Interviewer: What is the target, and where does the binder sit?

Designer: It is the heat shock protein Hsp15 from Alphaproteobacteria. The site spans several strands, neighbouring loops and the end of a helix. The structures are computed, as is every verdict on whether binding rises, falls or holds; nothing is measured.

Interviewer: The target sequence is MPPPEPSGGEDAAWQRLDKFLFHARFVKTRGVAARLVAAGGVRINRQITEKPHARLRPGDVLTLALPQGVQVVRVVALGARRGPAAEARRLYEVVAED

The starting design, a 93-residue minibinder, is ESRREMRRYALELLRLILEYKKAEGEEKERLKREAKEYIRKLRKYGSTEKLDRFFWRLLNKAAKENGISEEEKFSAFMIFLKLYNEVVKEERQ

Here is the predicted structure of the unmutated complex.
């Protein structure tokens, strides 16, 4: 039996993909997150995932197909909650194009 | 040279995706197969991240030039991602 998702916060070993997308304010609700993932709008480390419960860890790189555009970000921290925009922005960094 | 070829394939893929959205039945399946062949060609030109960003930029340019709605633009990109995913899965199997 796999262990349950760790308690939230920056010390967690991993977080569900849909929860991270919500906490980082890429989407407005977890339902929207789950639907985006199921539709194939998210890659983790270049691998397509369609599972909203996929395990996401600091250091992972995401490709996100969002209404405002495609973003490629690296996970910096997992976050314990959906906080204000400034807090959410500290959970990831944009991967530079080179 | 190789960037011109990549752009050429991406433009053809975009055309195929837009036609695919409107098509039904056997024509839709044919367009899907053709689009996936262009995705296979494109995969030889760069990483998944590079292609995702390149296709998005190309789609934006086409939308501006041809008056494609934001909704249709996003829909086309989602089809690209989905078909790309299918190609990757087929190559792993």
């Amino acid at each position: 039996m796999p262990p349950p998702e760790p308690s939230g916060g920056e010390d967690a070993a991993w977080q569900r993909l849909d929860k991270f997308l919500f906490h980082a304010r890429f989407v407005k609700t977890r339902g929207v997150a789950a639907r985006l993932v199921a539709a194939g709008g998210v890659r983790i480390n270049r691998q397509i995932t369609e599972k909203p419960h996929a395990r996401l860890r600091p250091g992972d790189v995401l490709t996100l197909a969002l209404p405002q555009g495609v973003q490629v970000v690296r996970v910096v921290a997992l976050g314990a909650r959906r906080g204000p925009a400034a807090e959410a922005r500290r959970l990831y960094e944009v991967v530079a194009e080179d | 040279e190789s960037r011109r070829e990549m752009r050429r394939y991406a433009l053809e893929l975009l055309r195929l995706i837009l036609e695919y959205k409107k098509a039904e039945g056997e024509e839709k399946e044919r367009l899907k197969r053709e689009a996936k062949e262009y995705i296979r060609k494109l995969r030889k030109y760069g990483s998944t991240e590079k292609l995702d960003r390149f296709f998005w930029r190309l789609l934006n340019k086409a939308a501006k030039e041809n008056g494609i709605s934001e909704e249709e633009k996003f829909s086309a990109f989602m089809i690209f991602l989905k078909l790309y995913n299918e190609v990757v899965k087929e190559e792993r199997q």

How do they meet?

Designer: Through the binder's third and fourth helices. On the third, E49, D52 and R57 form salt bridges with the target's R46, R43 and E97, respectively. The fourth lies along the target's A39, G41, I48 and A65. Each mutant is compared with the working design, the best so far.

Interviewer: Describe the change in predicted affinity from N to D at binder position 85.

Designer: It rises sharply, and this becomes the working design. N85 merely packs on the target's I48, while D85 adds a hydrogen bond to that residue's backbone. A negative charge probably also suits the nearby target R43.

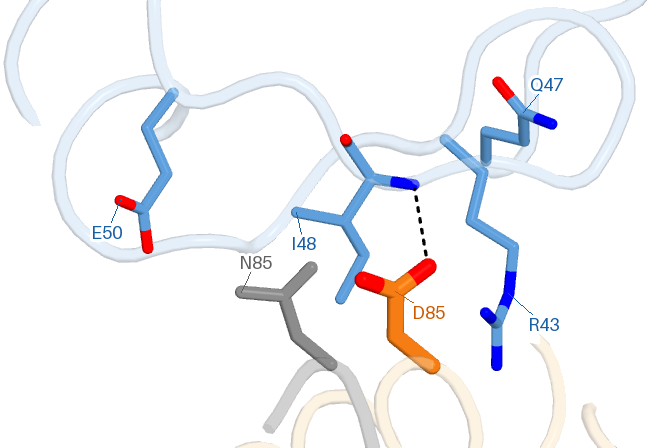
N to D at position 85 near target R43 and I48, with the old side chain gray, the new one orange and target residues blue. Here and below, any dashes link polar atoms that lie close in one sampled model; the description keeps to bonds found in a majority of the models.

Interviewer: With F to Y at position 77 and L to W at 81, does the binder attach better?

Designer: No, it is predicted to attach far less well, so both are dropped. F77 packs on the target's A65 and V70, while L81 now only grazes the surface around target G41. The larger side chains may crowd the interface, but the mutant has no reliable pose to show that.

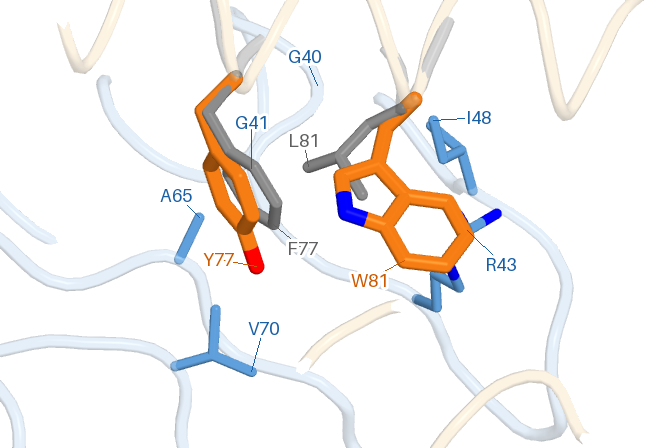
L to W at 81 and F to Y at 77, overlaid on the earlier pose near target G41, A65 and V70.

Interviewer: Would L to V at position 81 help or hurt?

Designer: Hurt, badly, in the prediction, so leucine stays. Its light contacts give way to an uncertain pose and cannot explain so large a loss. Valine is shorter and less comfortable in a helix, either of which could matter.

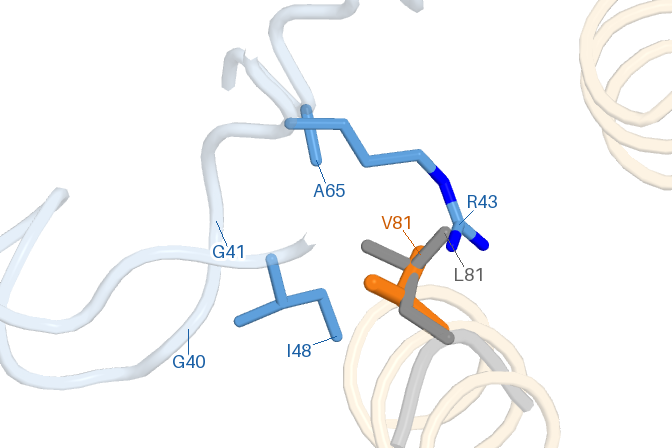
L to V at 81, near target G41, R43 and I48.

Interviewer: What happens to predicted affinity with D to N at position 52, F to Y at 77 and L to Y at 81?

Designer: It falls steeply, and none is kept. Asparagine lacks the charge behind D52's salt bridge to target R43, and the tyrosines add bulk and hydroxyl groups. With no dependable pose, the blame cannot be divided.

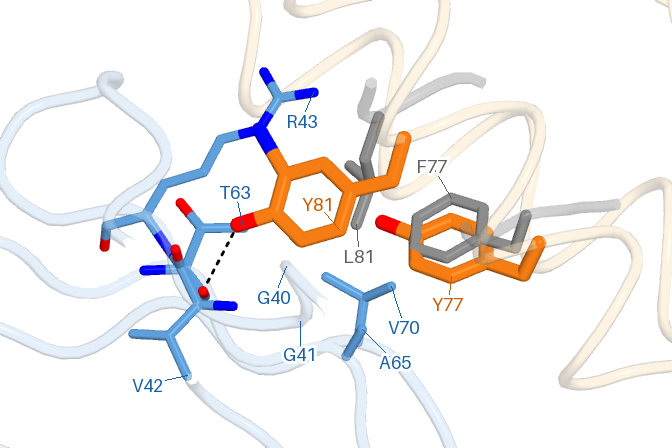
L to Y at 81 and F to Y at 77, near target G41, R43 and V70.

Interviewer: Is attachment better after R to K at position 53, W to H at 56 and F to R at 74?

Designer: No, it is modelled as far weaker, and all are discarded. K53 preserves arginine's hydrogen bond to the target's V95 backbone. H56 and R74 gain backbone hydrogen bonds to target V70 and A65, but give up packing on G69 and A65, respectively. Polar groups may be poor substitutes for large nonpolar rings here.

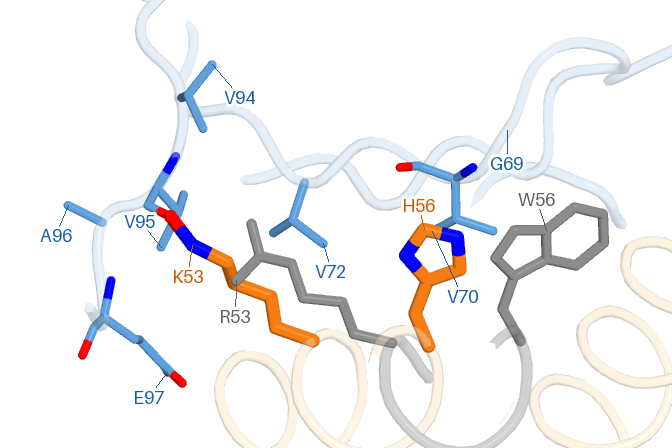
R to K at 53 and W to H at 56, near target G69, V70 and V95.

Interviewer: Would W to F at position 56 with L to M at 81 help or hurt?

Designer: Help, by the prediction, and both enter the working design. F56 covers the target's G69 and V70 as tryptophan does. Where leucine only brushes the surface, M81 packs on target R43 and I48, although binder F74 loses its contact with A65. Methionine's flexible reach is a plausible benefit, but neither replacement is tested alone.

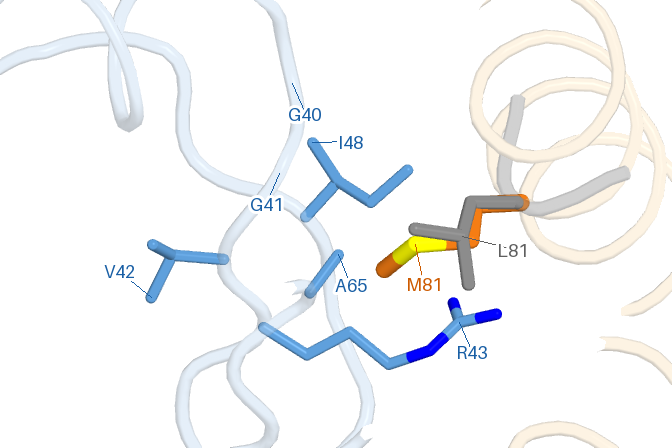
L to M at 81, near target R43 and I48.

Interviewer: How does predicted affinity respond to R to Y at position 53 and K to N at 82?

Designer: It drops a long way, so neither stays. Y53 hydrogen-bonds to the target backbone at V72 as well as V95, but loses packing on V70 and carries no positive charge beside E97. Binder D52 also leaves target T63. Position 82 makes only glancing contact either way.

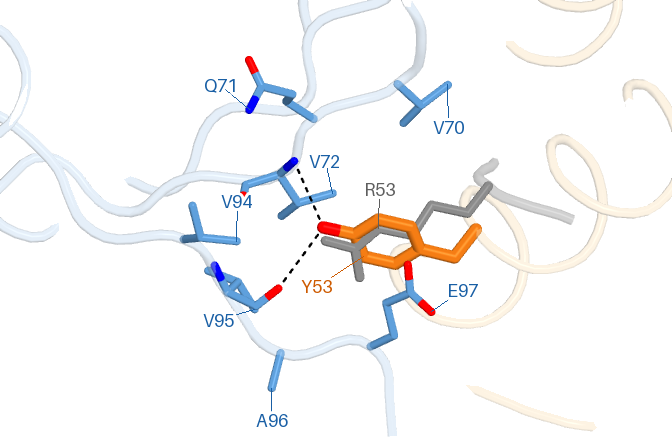
R to Y at 53, near target V70, V72, V95 and E97.

Interviewer: Does the binder hold on better with S to T at position 47 and M to N at 81?

Designer: No, its predicted hold is much weaker, and both are rejected. Position 47, in a binder loop, hardly reaches target R46 in either form. N81 gains a hydrogen bond to the target's G40 backbone but loses the packing on R43, which suggests that a long nonpolar chain serves better.

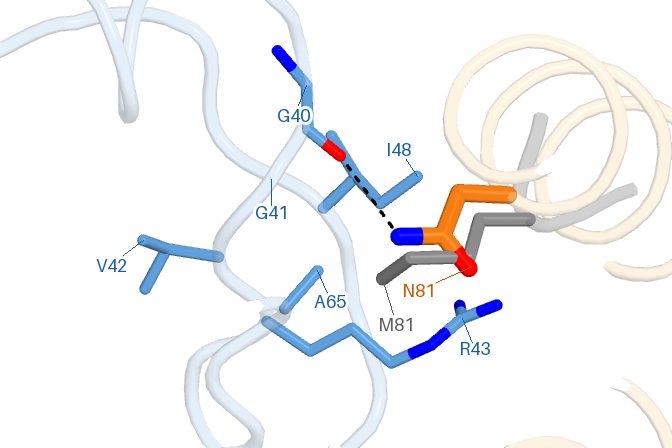
M to N at 81, near target G40, R43 and I48.

Interviewer: Would R to T at position 53 with M to W at 78 help or hurt?

Designer: Hurt, heavily, according to the model, so the working design stands. The short T53 retains only packing on target E97, losing V70, V72 and the bond to V95. W78 adds target A39 to methionine's contact with G41, but any benefit from that fails to rescue the pair.

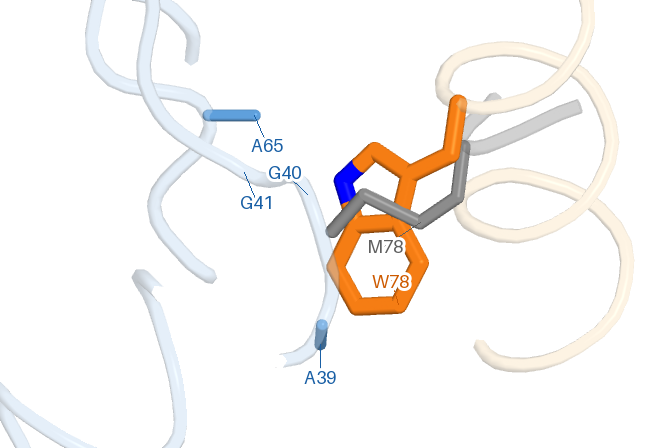
M to W at 78, near target A39 and G41.

Interviewer: Describe the predicted effect of R to K at position 53 alone.

Designer: Affinity falls, and arginine stays. Lysine still packs on the target's V70 and V72, but here loses E97 and the hydrogen bond to V95. The charge is unchanged, so arginine's longer reach and broad tip probably help it engage all these partners at once.

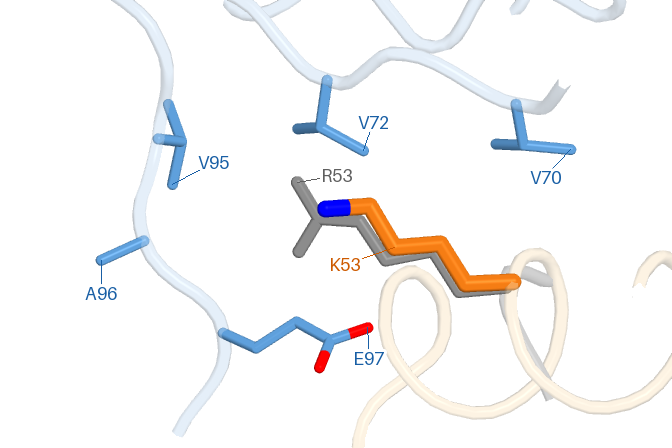
R to K at 53, near target V70, V72, V95 and E97.

Interviewer: Is attachment improved by D to Y at position 85?

Designer: No, it is expected to be far weaker, so aspartate remains. In the working design's current pose, D85 simply packs on target I48, and tyrosine touches both I48 and Q47. Those contacts don't explain the loss, though removing a negative charge near target R43 might.

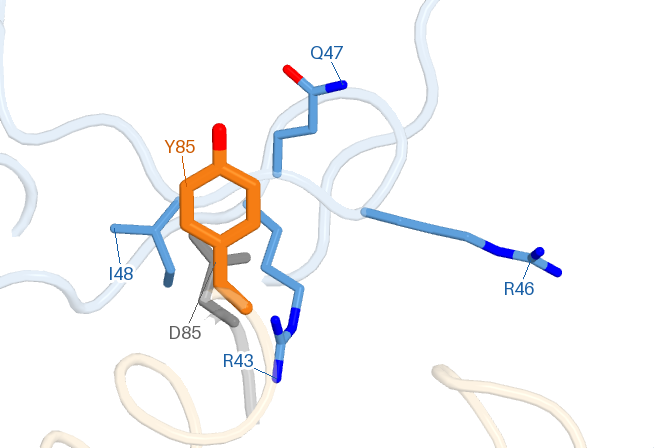
D to Y at 85, near target R43, Q47 and I48.

Interviewer: Would E to P at position 49 with R to Y at 57 help or hurt?

Designer: Hurt, severely, in the prediction, and both are set aside. P49 keeps contact with target V72 but loses the salt bridge to R46. Y57 loses the bridge to target E97 and finds no steady partner. Removing both charge pairs is a likely cause, and proline may also disturb the helix.

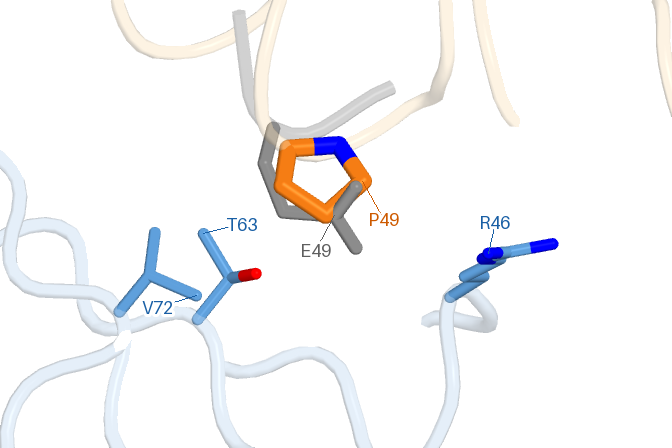
E to P at 49, near target R46 and V72.

Interviewer: Where does predicted affinity go with F to Y at position 56 and M to T at 81?

Designer: Down, so neither is adopted. Y56 keeps the ring's packing and adds a hydrogen bond to the target's L66 backbone, while T81 still touches target R43 and I48. Binder K82 even gains a salt bridge to target E50. The contacts leave this decline unexplained.

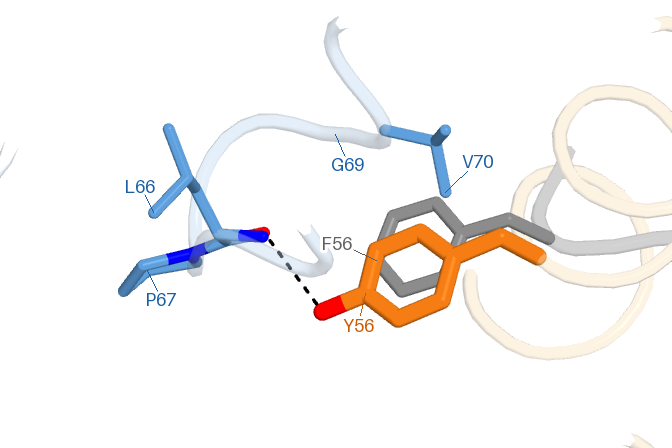
F to Y at 56, near target L66, G69 and V70.

Interviewer: Does the binder attach better with E to G at position 49 and R to K at 53?

Designer: No, the model has it attaching far less well, and both are dropped. Glycine forfeits the salt bridge to target R46, and the binder's own R43 now lies near that same positive residue. K53 keeps the bond to target V95 but leaves V70. The loss exceeds that from lysine alone, suggesting that E49 matters.

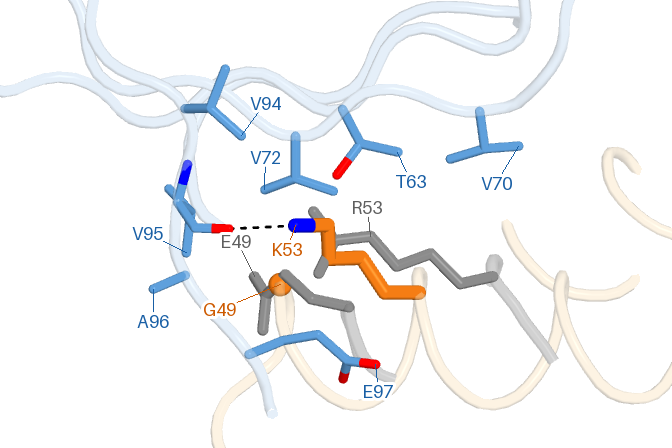
R to K at 53 and E to G at 49, near target V70, V72 and V95.

Interviewer: Would E to R at position 5 with T to V at 48 help or hurt?

Designer: Neither, really, as predicted, so the working design is unchanged. Position 5, on the binder's first helix, has no steady target contact before or after. Valine is close to threonine in shape and packs on the same target residues, R43 and R46.

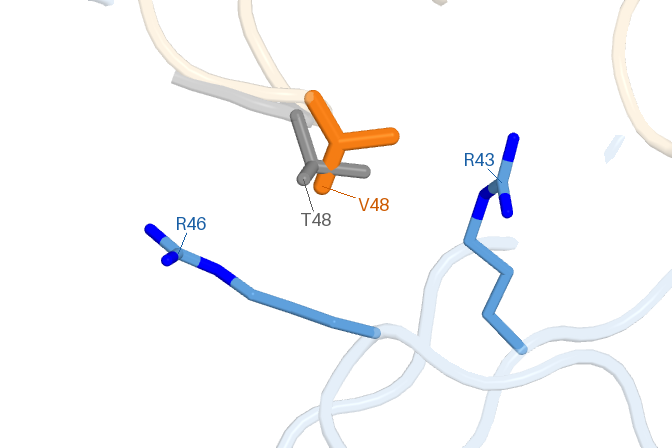
T to V at 48, near target R43 and R46.

Interviewer: What do R to K at position 53 and F to H at 56 do to predicted affinity?

Designer: It falls sharply, and neither is retained. K53 forms a salt bridge with target E97 but loses V70 and the bond to V95. H56 touches target G69 and V70 as phenylalanine does. Since lysine alone costs less, the more polar ring probably adds to the damage.

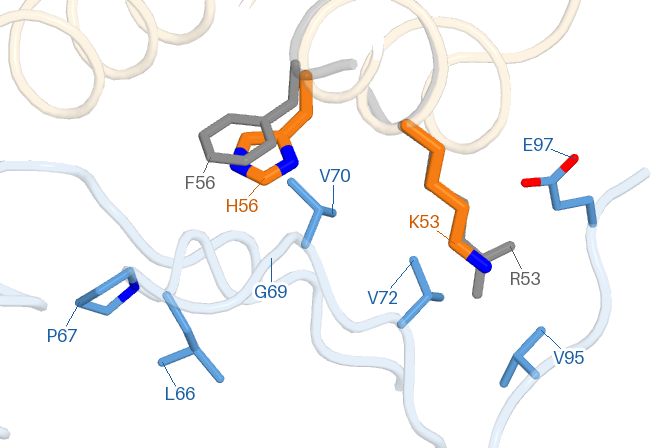
R to K at 53 and F to H at 56, near target G69, V70 and E97.

Interviewer: Is attachment better with T to V at position 48, F to M at 77 and M to T at 78?

Designer: Yes, it is predicted to be better, and all three are carried forward. V48 keeps threonine's contacts, M77 only skims target A65 and V70 where phenylalanine packs, and T78 rests on target G40 instead of G41. Binder F74 moves from the target's L66 and P67 onto L36, A39 and G41. Smaller neighbours may let that ring settle there, though no single replacement can take the credit.

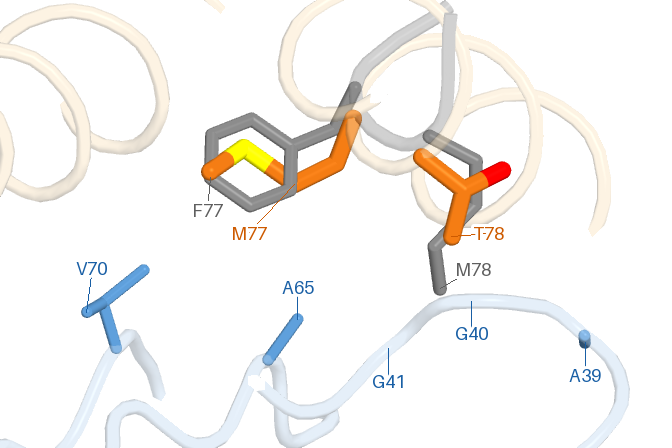
M to T at 78 and F to M at 77, near target G40, G41, A65 and V70.

Interviewer: Which design comes out best overall?

Designer: That last mutant, which has a confidently modelled interface and far stronger predicted binding than the start. It carries V48, F56, M77, T78, M81 and D85, and its sequence is ESRREMRRYALELLRLILEYKKAEGEEKERLKREAKEYIRKLRKYGSVEKLDRFFFRLLNKAAKENGISEEEKFSAMTIFMKLYDEVVKEERQ

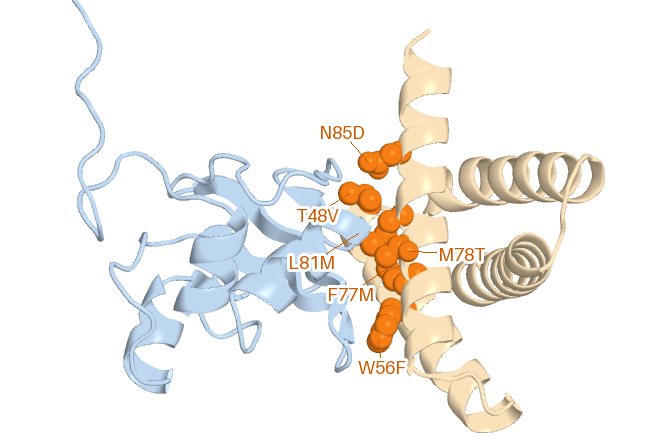
The final complex, with the target pale blue, the binder pale orange and side chains that differ from the start as orange spheres.

Interviewer: So what does this target want from a binder?

Designer: The predictions favor matched charges. In the final model, binder D52 and D85 pair with target R43, E49 with R46, R57 with E97 and K82 with E50. The clearest evidence, from single replacements, supports aspartate at 85, against the target's I48, and arginine at 53, spanning its V70, V72, V95 and E97.

They also favor nonpolar packing, with phenylalanine at 56 over the target's G69 and V70, phenylalanine at 74 against its L36 and A39, and methionine at 81 on its R43 and I48. Modest side chains suit 77 and 78, at least together, and 48 accepts threonine or valine.

They argue against removing the charge pairs, putting short or aromatic side chains at 81, or making the ring at 56 more polar, though much of that evidence comes from combined replacements. An extra backbone hydrogen bond is not enough to justify a change, as several mutants gain one and are still predicted to bind less well.